# Nanobody variants against a bacterial phosphoribosyltransferase family protein

The target was a bacterial phosphoribosyltransferase family protein.

Target sequence: MYLNGVEPGDRVVIVDDLISTGGTLIGLVEAVRRAGAHVEQIVCVAEKADYAGVERVRDATGLDVTTLVRVSVAGDMSRVLDVNY

Starting nanobody, numbered sequentially along the chain: EVQLVESGGGVVQPGGSLRLSCAASGFTISDYFMYWYRQAAGIERELIASITVLGVTKYVDSVKGRFTISRDNSENTMYLQMNSLRAEDTGLYYCASQKMRDERVRTIKPDYWGQGTLVTVSS

In silico complex, binder last:
Amino acid sequence: MYLNGVEPGDRVVIVDDLISTGGTLIGLVEAVRRAGAHVEQIVCVAEKADYAGVERVRDATGLDVTTLVRVSVAGDMSRVLDVNY
Amino acid sequence: EVQLVESGGGVVQPGGSLRLSCAASGFTISDYFMYWYRQAAGIERELIASITVLGVTKYVDSVKGRFTISRDNSENTMYLQMNSLRAEDTGLYYCASQKMRDERVRTIKPDYWGQGTLVTVSS
């Protein structure tokens, strides 16, 4: 993926629909950092919690991933995360 | 035609509270990332709080736990609730907006800015 328009010193937000293993997000963070920019925030709509992707992104990049819904493959467990206004 | 208008600034004692408002006209904020910036005398304008189109918030460490950003898309208005105010919070507070693009990776580059509202924290 090309990061057109990202310049050194830029502050970046990453938004994605779903996180499972976290590999795509780790790759994006690395690409942004190679461009000399900073990742401020990562937001995903849904998390497949069984894959521990949020933990893997934290371990690899030091960044938290905010998710609105968490689901489990082993059963129907979903959680809507509250956001403050 | 496009405007962001801040209000709610004023003089408050340390430990006090203020609620800032940012009313938008000429566009609807529902498709916009919304930001609060602060500028103290002699210092560069700094981003202190943000809220995404999905309602996810982010704060700098110096205001975490004391300030709360929120949006009311039906009133086309963004807010900043400021609690436990300190002398260091004194400054001009600006709201800013940035149109959401259909991109996974986005730089923070506001499209529109307000004129600022002054907050003075003084005993």

All structures and outcomes were computed rather than measured, so every effect on binding is a prediction.

## 1. Thr52 to Ile

Thr52, in the binder's CDR2, only grazed target Gln41. According to the model, mutation to Ile likely enhanced binding, and this mutant became the running best. Ile52 rested against Gln41, and binder Val53 gained contact with target Val15. In this background, the larger, nonpolar side chain may have fitted the target's strands more closely.

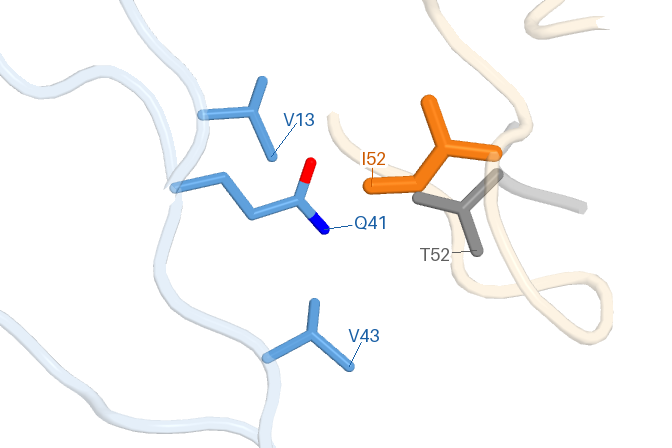
Thr52 to Ile, with the old side chain in gray, the new one in orange, and target Val13, Gln41 and Val43 in blue. In every panel, a dashed line is a polar contact in that particular model; the text follows the consensus of the predictions, so the two can differ.

## 2. Val56 to Tyr

Val56 in CDR2 lay against target Val43, Thr66 and Leu68. Tyr seemed to hurt predicted binding and was dropped. It kept those contacts, reached target Thr67 and hydrogen-bonded to the backbone of Thr67 and Leu68. The contacts did not explain the loss, though the bulky ring may have been costly to accommodate.

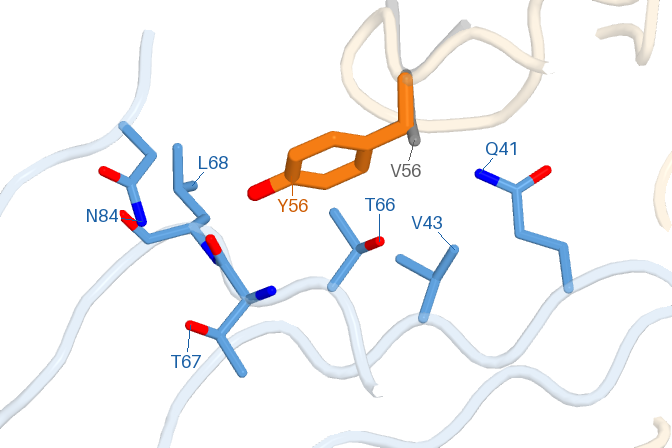
Val56 to Tyr, with target Val43, Thr66, Thr67 and Leu68.

## 3. Leu54 to Tyr

Leu54 in CDR2 touched Leu68 in a target loop. In silico, Tyr was expected to raise affinity, and it was carried forward. The ring spanned target Val45 and Leu68, while binder Arg106 lost contact with target Val15. Broader coverage of this hydrophobic patch probably accounted for the gain.

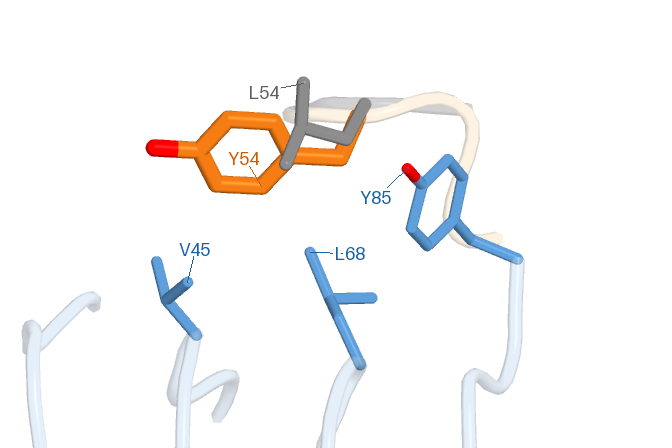
Leu54 to Tyr, with target Val45, Leu68 and Tyr85.

## 4. Arg106 to Leu

Arg106 in CDR3 was hydrogen-bonded, backbone to backbone, to target Val13. The Leu mutant's predicted binding was judged better than that of the running best, which it replaced. The backbone bond persisted, binder Ile52 gained contact with Val13, and binder Val105 lost contact with target Leu28. Leu added no contact of its own, but may have suited the valine-rich strand better than a charged residue.

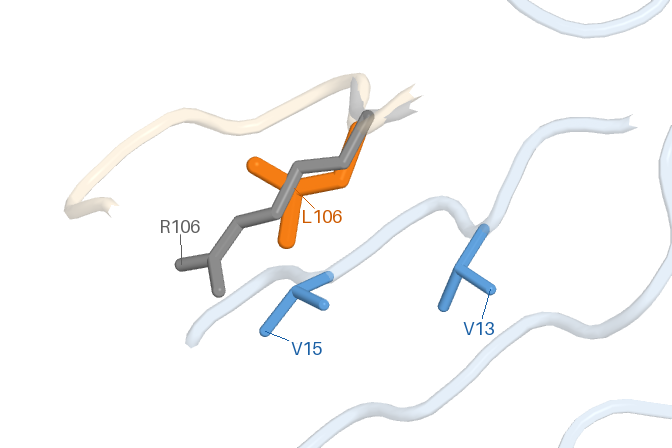
Arg106 to Leu, with target Val13 and Val15.

## 5. Ile52 to Thr

Ile52 now touched target Val13 and Gln41. Returning it to Thr appeared neutral in the computation, and Ile was retained. Thr52 only brushed target Gln41 and Val43, and binder Val53 left target Val15 and Val43. However, binder Phe33 and Tyr54 picked up Val13 and Val15, respectively, which may have compensated.

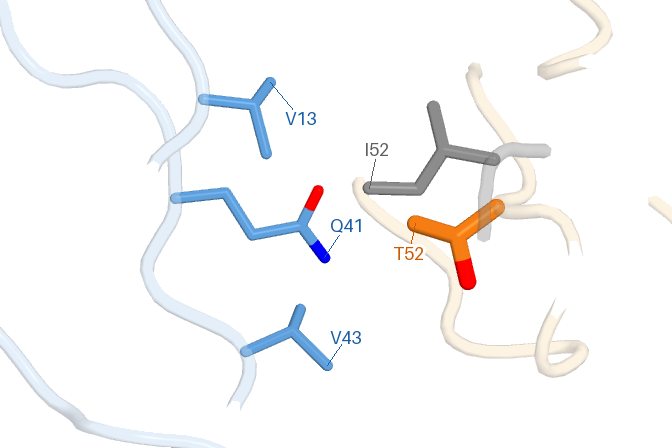
Ile52 to Thr, with target Val13, Gln41 and Val43.

## 6. Thr107 to Tyr

Thr107 in CDR3 sat against Asp10 in a target loop. Following mutation to Tyr, the modeled complex was far less stable, and Thr stayed. Tyr107 hydrogen-bonded to the backbone of target Asn4 and Val6 and met Gly5, Val6 and Val12, but no longer Asp10. The ring was perhaps too large to fit beside this loop without strain.

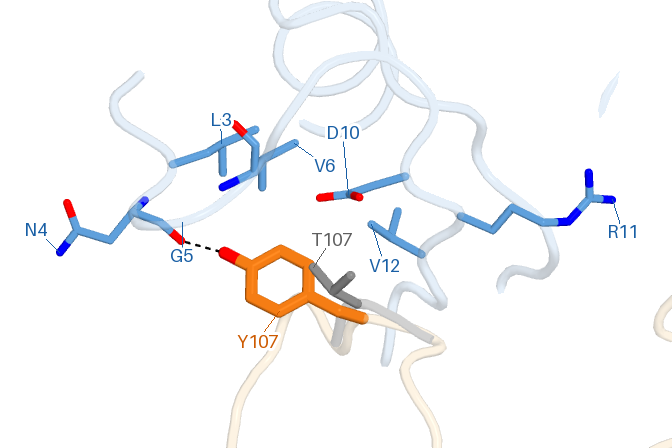
Thr107 to Tyr, with target Asn4, Gly5, Val6, Asp10 and Val12.

## 7. Arg104 to Lys

Arg104 in CDR3 paired its backbone with target Val15, formed a salt bridge with Asp16 and touched Leu28. The model indicated that Lys likely had no effect on binding, so Arg remained. Lys104 kept the backbone bond and salt bridge, leaning on Asp16 instead of Leu28. Either positive side chain apparently satisfied the aspartate.

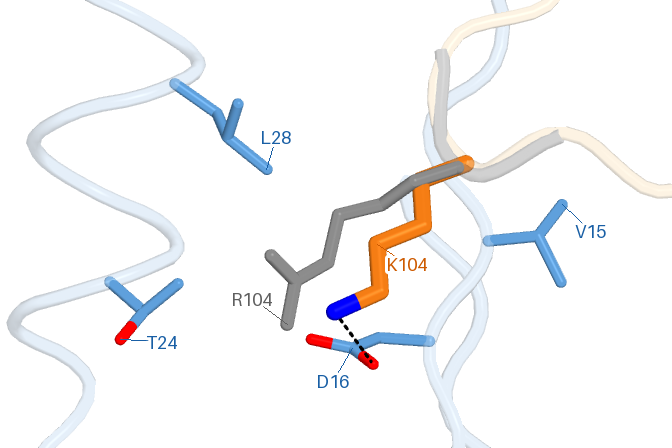
Arg104 to Lys, with target Val15, Asp16 and Leu28.

## 8. Ser50 to Thr and Ile51 to Leu

In CDR2, Ser50 made only marginal contact with target Gln41, and Ile51 had no lasting target contact. The paired mutations seemed not to matter for predicted binding and were not kept. Thr50 hydrogen-bonded to Gln41, while Leu51 remained unengaged. Binder Lys58 gained a salt bridge with target Glu40, and binder Ile52 lost target Val13, changes that may have offset each other.

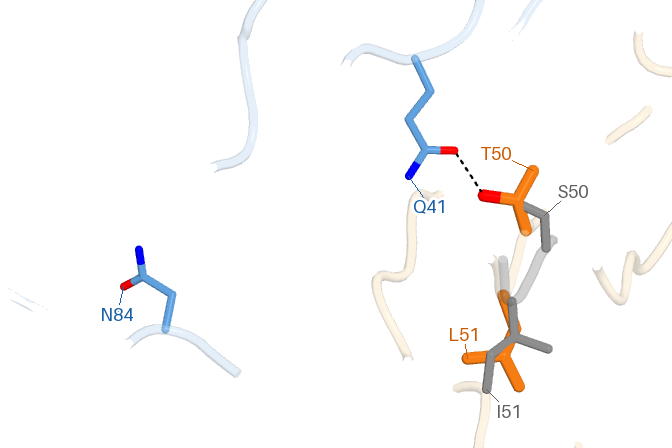
Ser50 to Thr and Ile51 to Leu, with target Gln41 and Asn84.

## 9. Thr57 to Tyr and Leu106 to Glu

Thr57 in CDR2 skimmed target Gln41, and Leu106 in CDR3 bonded to the backbone of target Val13. In silico, the combination was expected to lower affinity, and it was set aside. Tyr57 reached target Asn84, and Glu106 kept the backbone bond. Among other shifts, binder Lys109 gained a salt bridge with target Asp10, and binder Lys58 lost target Gln41. A charge beside the hydrophobic strand may have been unfavorable, as with Arg106, but neither mutation was tested alone.

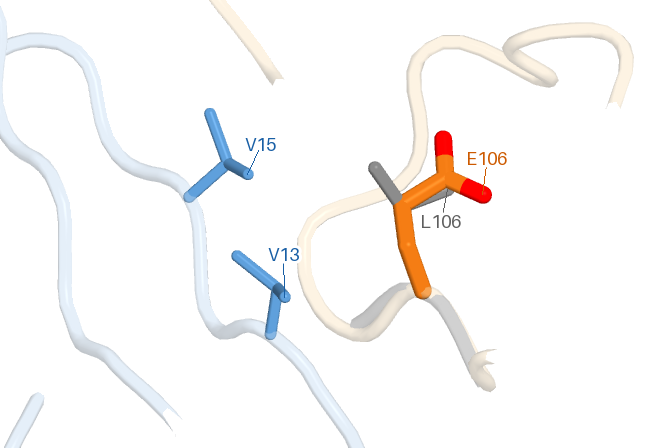
Leu106 to Glu, with target Val13 and Val15.

## 10. Tyr54 to Phe

Tyr54 in CDR2 covered target Val45 and Leu68. Compared with the running best, the Phe mutant was judged equivalent in predicted binding, and Tyr was retained. Phe54 covered the same residues, suggesting that the ring mattered here and the hydroxyl was dispensable.

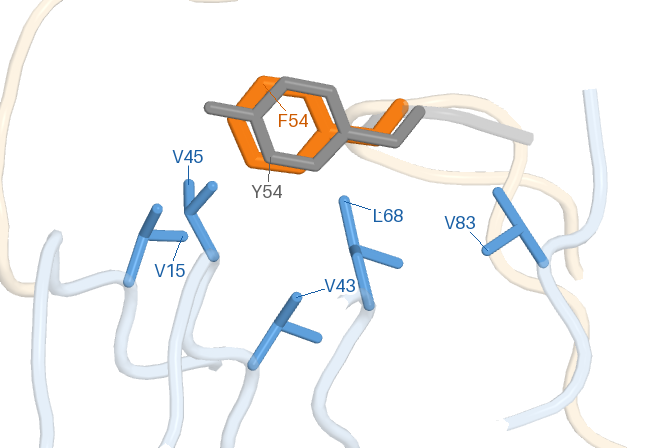
Tyr54 to Phe, with target Val43, Val45 and Leu68.

## 11. Thr107 to Ile and Lys109 to Arg

In CDR3, Thr107 contacted target Asp10, while Lys109 scarcely reached target Gly5 and Asp10. Together, the mutations appeared to boost computed binding, and both entered the running best. Ile107 nestled against target Gly5, Val6 and Asp10, and Arg109 hydrogen-bonded to the Gly5 backbone and formed a salt bridge with Asp10. Binder Val105 also regained target Leu28. Closer engagement of the loop probably helped, although this comparison could not apportion the credit.

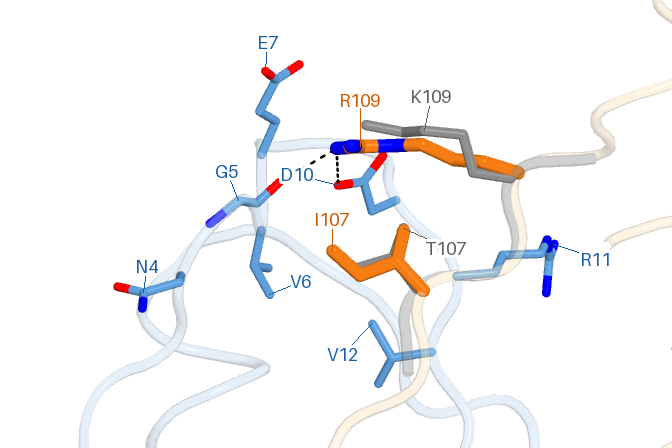
Thr107 to Ile and Lys109 to Arg, with target Gly5, Val6 and Asp10.

## 12. Lys58 to Ala and Arg109 to Ser

Lys58 in CDR2 hydrogen-bonded to the backbone of target Glu40 and lay along Gln41, while Arg109 in CDR3 held target Gly5 and Asp10. After both were shortened, the complex was predicted to be less stable, and the mutant was discarded. Ala58 only grazed Gln41, and Ser109 made no persistent target contact. Losing long, positive side chains near acidic target residues was a plausible cause, with either mutation possibly responsible.

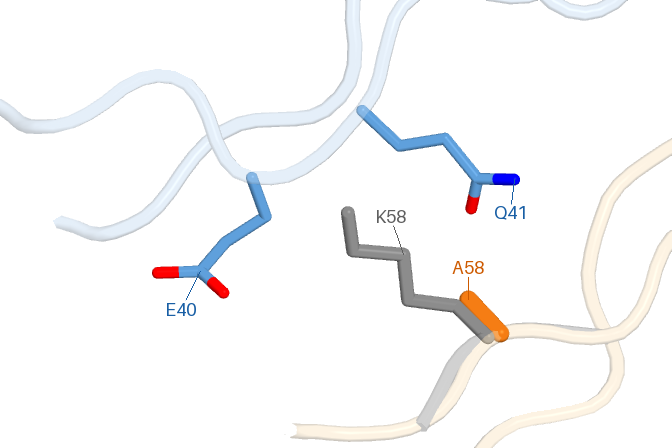
Lys58 to Ala, with target Glu40 and Gln41.

## 13. Arg109 to Lys

Binder Arg109 bonded to the backbone of target Gly5 and paired with the charge of Asp10. By the model's account, Lys likely left binding unchanged, and Arg stayed. Lys109 had no sustained target contact, so the arginine's polar bonds seemed to add little. This pointed to Ile107 as the main source of the gain in mutant 11.

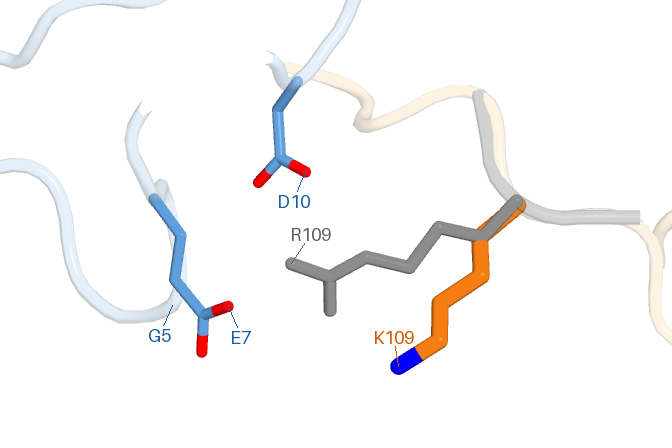
Arg109 to Lys, with target Gly5, Glu7 and Asp10.

## 14. Val105 to Ile

Val105 in CDR3 touched Val12 on a target strand and Leu28 on a target helix. Ile seemed to make no difference to modeled binding and was not adopted. Ile105 kept Val12, but both it and binder Arg104 lost Leu28. Contact with that helix residue was apparently not essential.

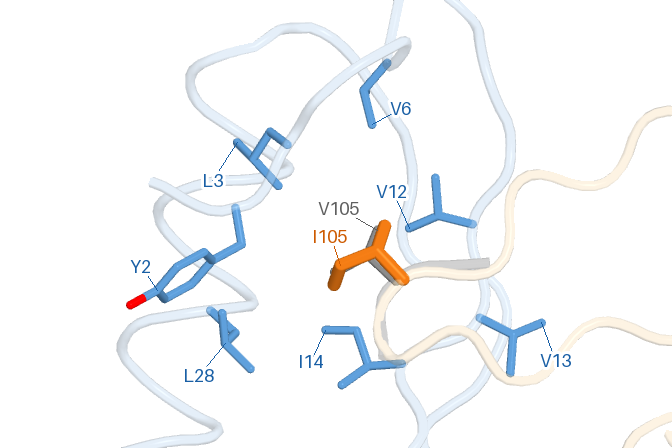
Val105 to Ile, with target Val12, Ile14 and Leu28.

## 15. Ile52 to Thr

This CDR2 mutation was repeated with binder Ile107 and Arg109 present, where Ile52 rested on target Val13. In silico, it was not expected to alter affinity, and Ile remained. Thr52 lightly touched target Gln41 and Val43, and binder Val53 and Tyr54 lost hydrophobic contacts. Meanwhile, binder Phe33, Leu47 and Thr57 engaged target Val13, Arg11 and Gln41, respectively, again suggesting compensation by nearby residues.

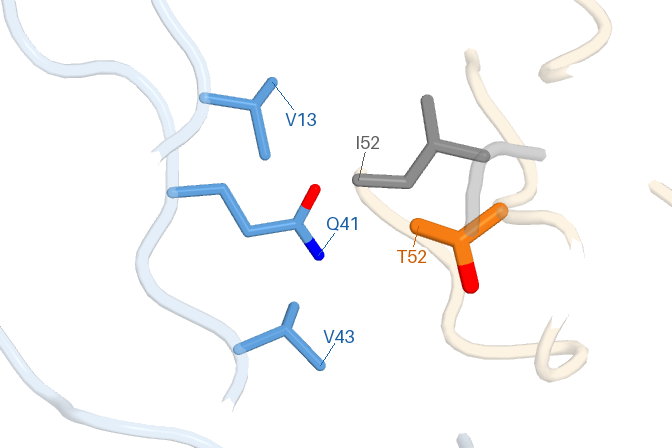
Ile52 to Thr, with target Val13, Gln41 and Val43.

## 16. Val53 to Phe and Ile107 to Thr

Val53 in CDR2 sat on target Val15 and Val43, and Ile107 in CDR3 on target Gly5, Val6 and Asp10. The double mutant's predicted binding was judged worse, and the running best stood. Phe53 reached no new partners, and Thr107 kept only Asp10. Binder Ile52, Tyr54 and Val105 also lost hydrophobic contacts. Giving up Ile107 could have explained the decline, so the effect of Phe53 remained unresolved.

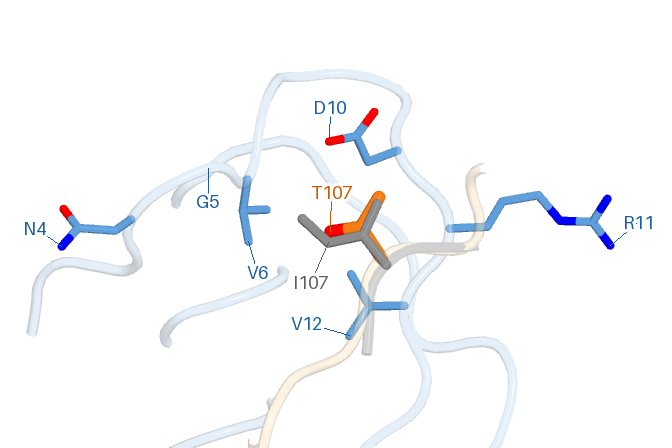
Ile107 to Thr, with target Gly5, Val6 and Asp10.

## 17. Arg104 to Lys

Binder Arg104 still engaged target Val15, Asp16 and Leu28. In this background too, Lys appeared neutral for computed binding and was not carried forward. Lys104 preserved the backbone bond, the salt bridge and, this time, the Leu28 contact. The agreement with mutant 7 suggested that the two basic residues were interchangeable here.

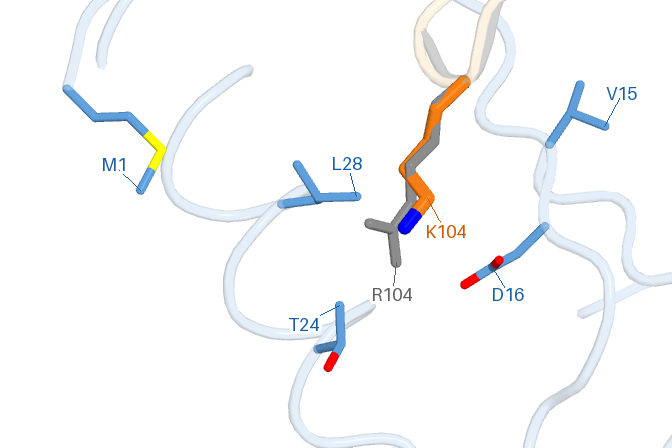
Arg104 to Lys, with target Val15, Asp16, Thr24 and Leu28.

## 18. Leu106 to Ile and Ile107 to Tyr

In CDR3, Leu106 paired with the backbone of target Val13, and Ile107 lay against target Gly5, Val6 and Asp10. Following both mutations, the modeled complex was less stable, and neither was kept. Ile106 preserved the backbone bond. Tyr107 hydrogen-bonded to the backbone of target Asn4 and touched Val6 and Val12, but left Gly5 and Asp10. Tyr was the likelier cause, given its effect alone in mutant 6.

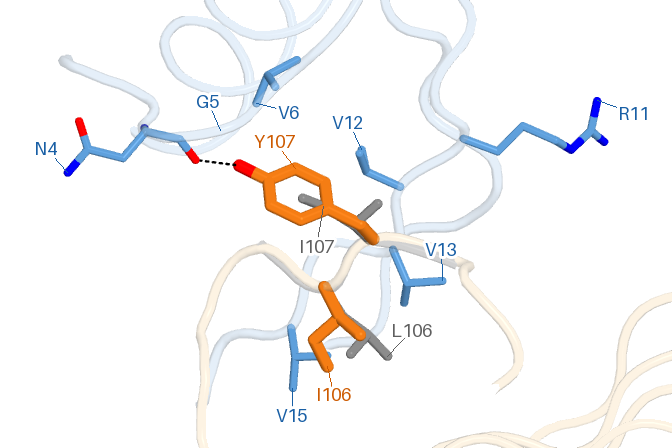
Leu106 to Ile and Ile107 to Tyr, with target Asn4, Val6, Val12 and Val13.

## 19. Leu106 to Val

Binder Leu106 engaged target Val13 through its backbone. The model suggested that Val likely had no effect on binding, and Leu was retained. The backbone bond survived, although binder Tyr54 lost contact with target Val43. A smaller nonpolar side chain apparently served equally well at this position.

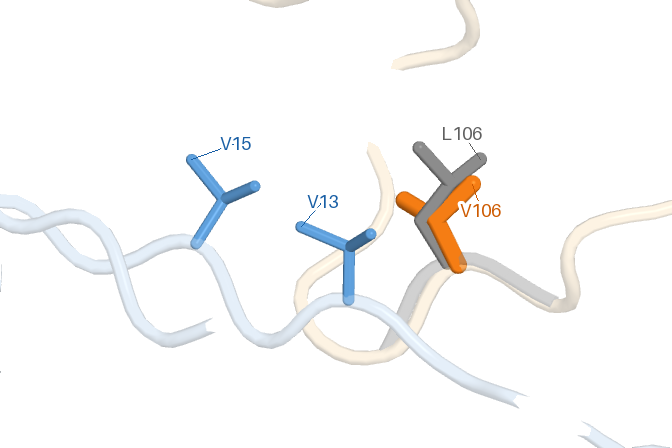
Leu106 to Val, with target Val13 and Val15.

## Final design

The best design overall was mutant 11, which carried Thr52 to Ile, Leu54 to Tyr, Arg106 to Leu, Thr107 to Ile and Lys109 to Arg. Its predicted binding was far better than that of the starting nanobody, and its interface was modeled with confidence.

Final sequence: EVQLVESGGGVVQPGGSLRLSCAASGFTISDYFMYWYRQAAGIERELIASIIVYGVTKYVDSVKGRFTISRDNSENTMYLQMNSLRAEDTGLYYCASQKMRDERVLIIRPDYWGQGTLVTVSS

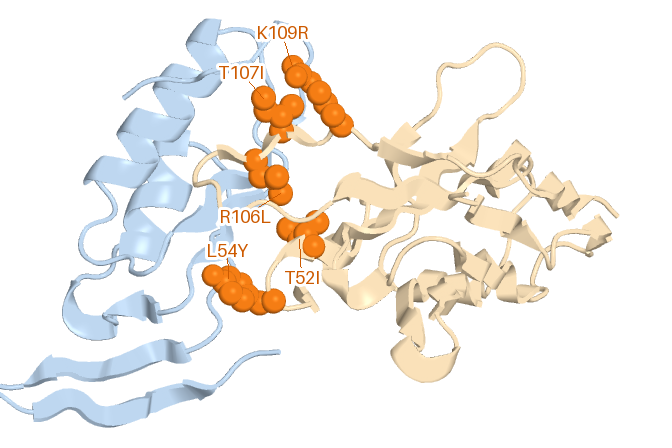
The final complex, with the target in pale blue, the binder in pale orange and the side chains that differ from the start as orange spheres.

## What the predictions favored

The favored designs laid CDR3 along a target strand, with backbone hydrogen bonds from binder positions 104, 106 and 108 to target Val15, Val13 and Arg11. Position 104 accepted Arg or Lys opposite target Asp16, and position 105 accepted Val or Ile against target Val12. Position 106 did best with a nonpolar Leu or Val, and position 107 with Ile against target Gly5, Val6 and Asp10. Arg and Lys performed alike at 109. Binder Ile108 also touched target Val13 and Glu40 but was never varied.

CDR2 covered the hydrophobic surface formed by target Val13, Val15, Val43, Val45 and Leu68. Here the predictions favored an aromatic ring at binder position 54 and a compact Val at 56, with Val retained at 53 and Lys58 reaching the backbone of target Glu40. Ile at 52 helped initially, but Thr matched it in later backgrounds.

The predictions argued against Tyr at binder position 56 and especially at 107, where new hydrogen bonds did not translate into better modeled binding. They also disfavored Arg at 106, possibly Glu there as well, and shortening Lys58 and Arg109 together.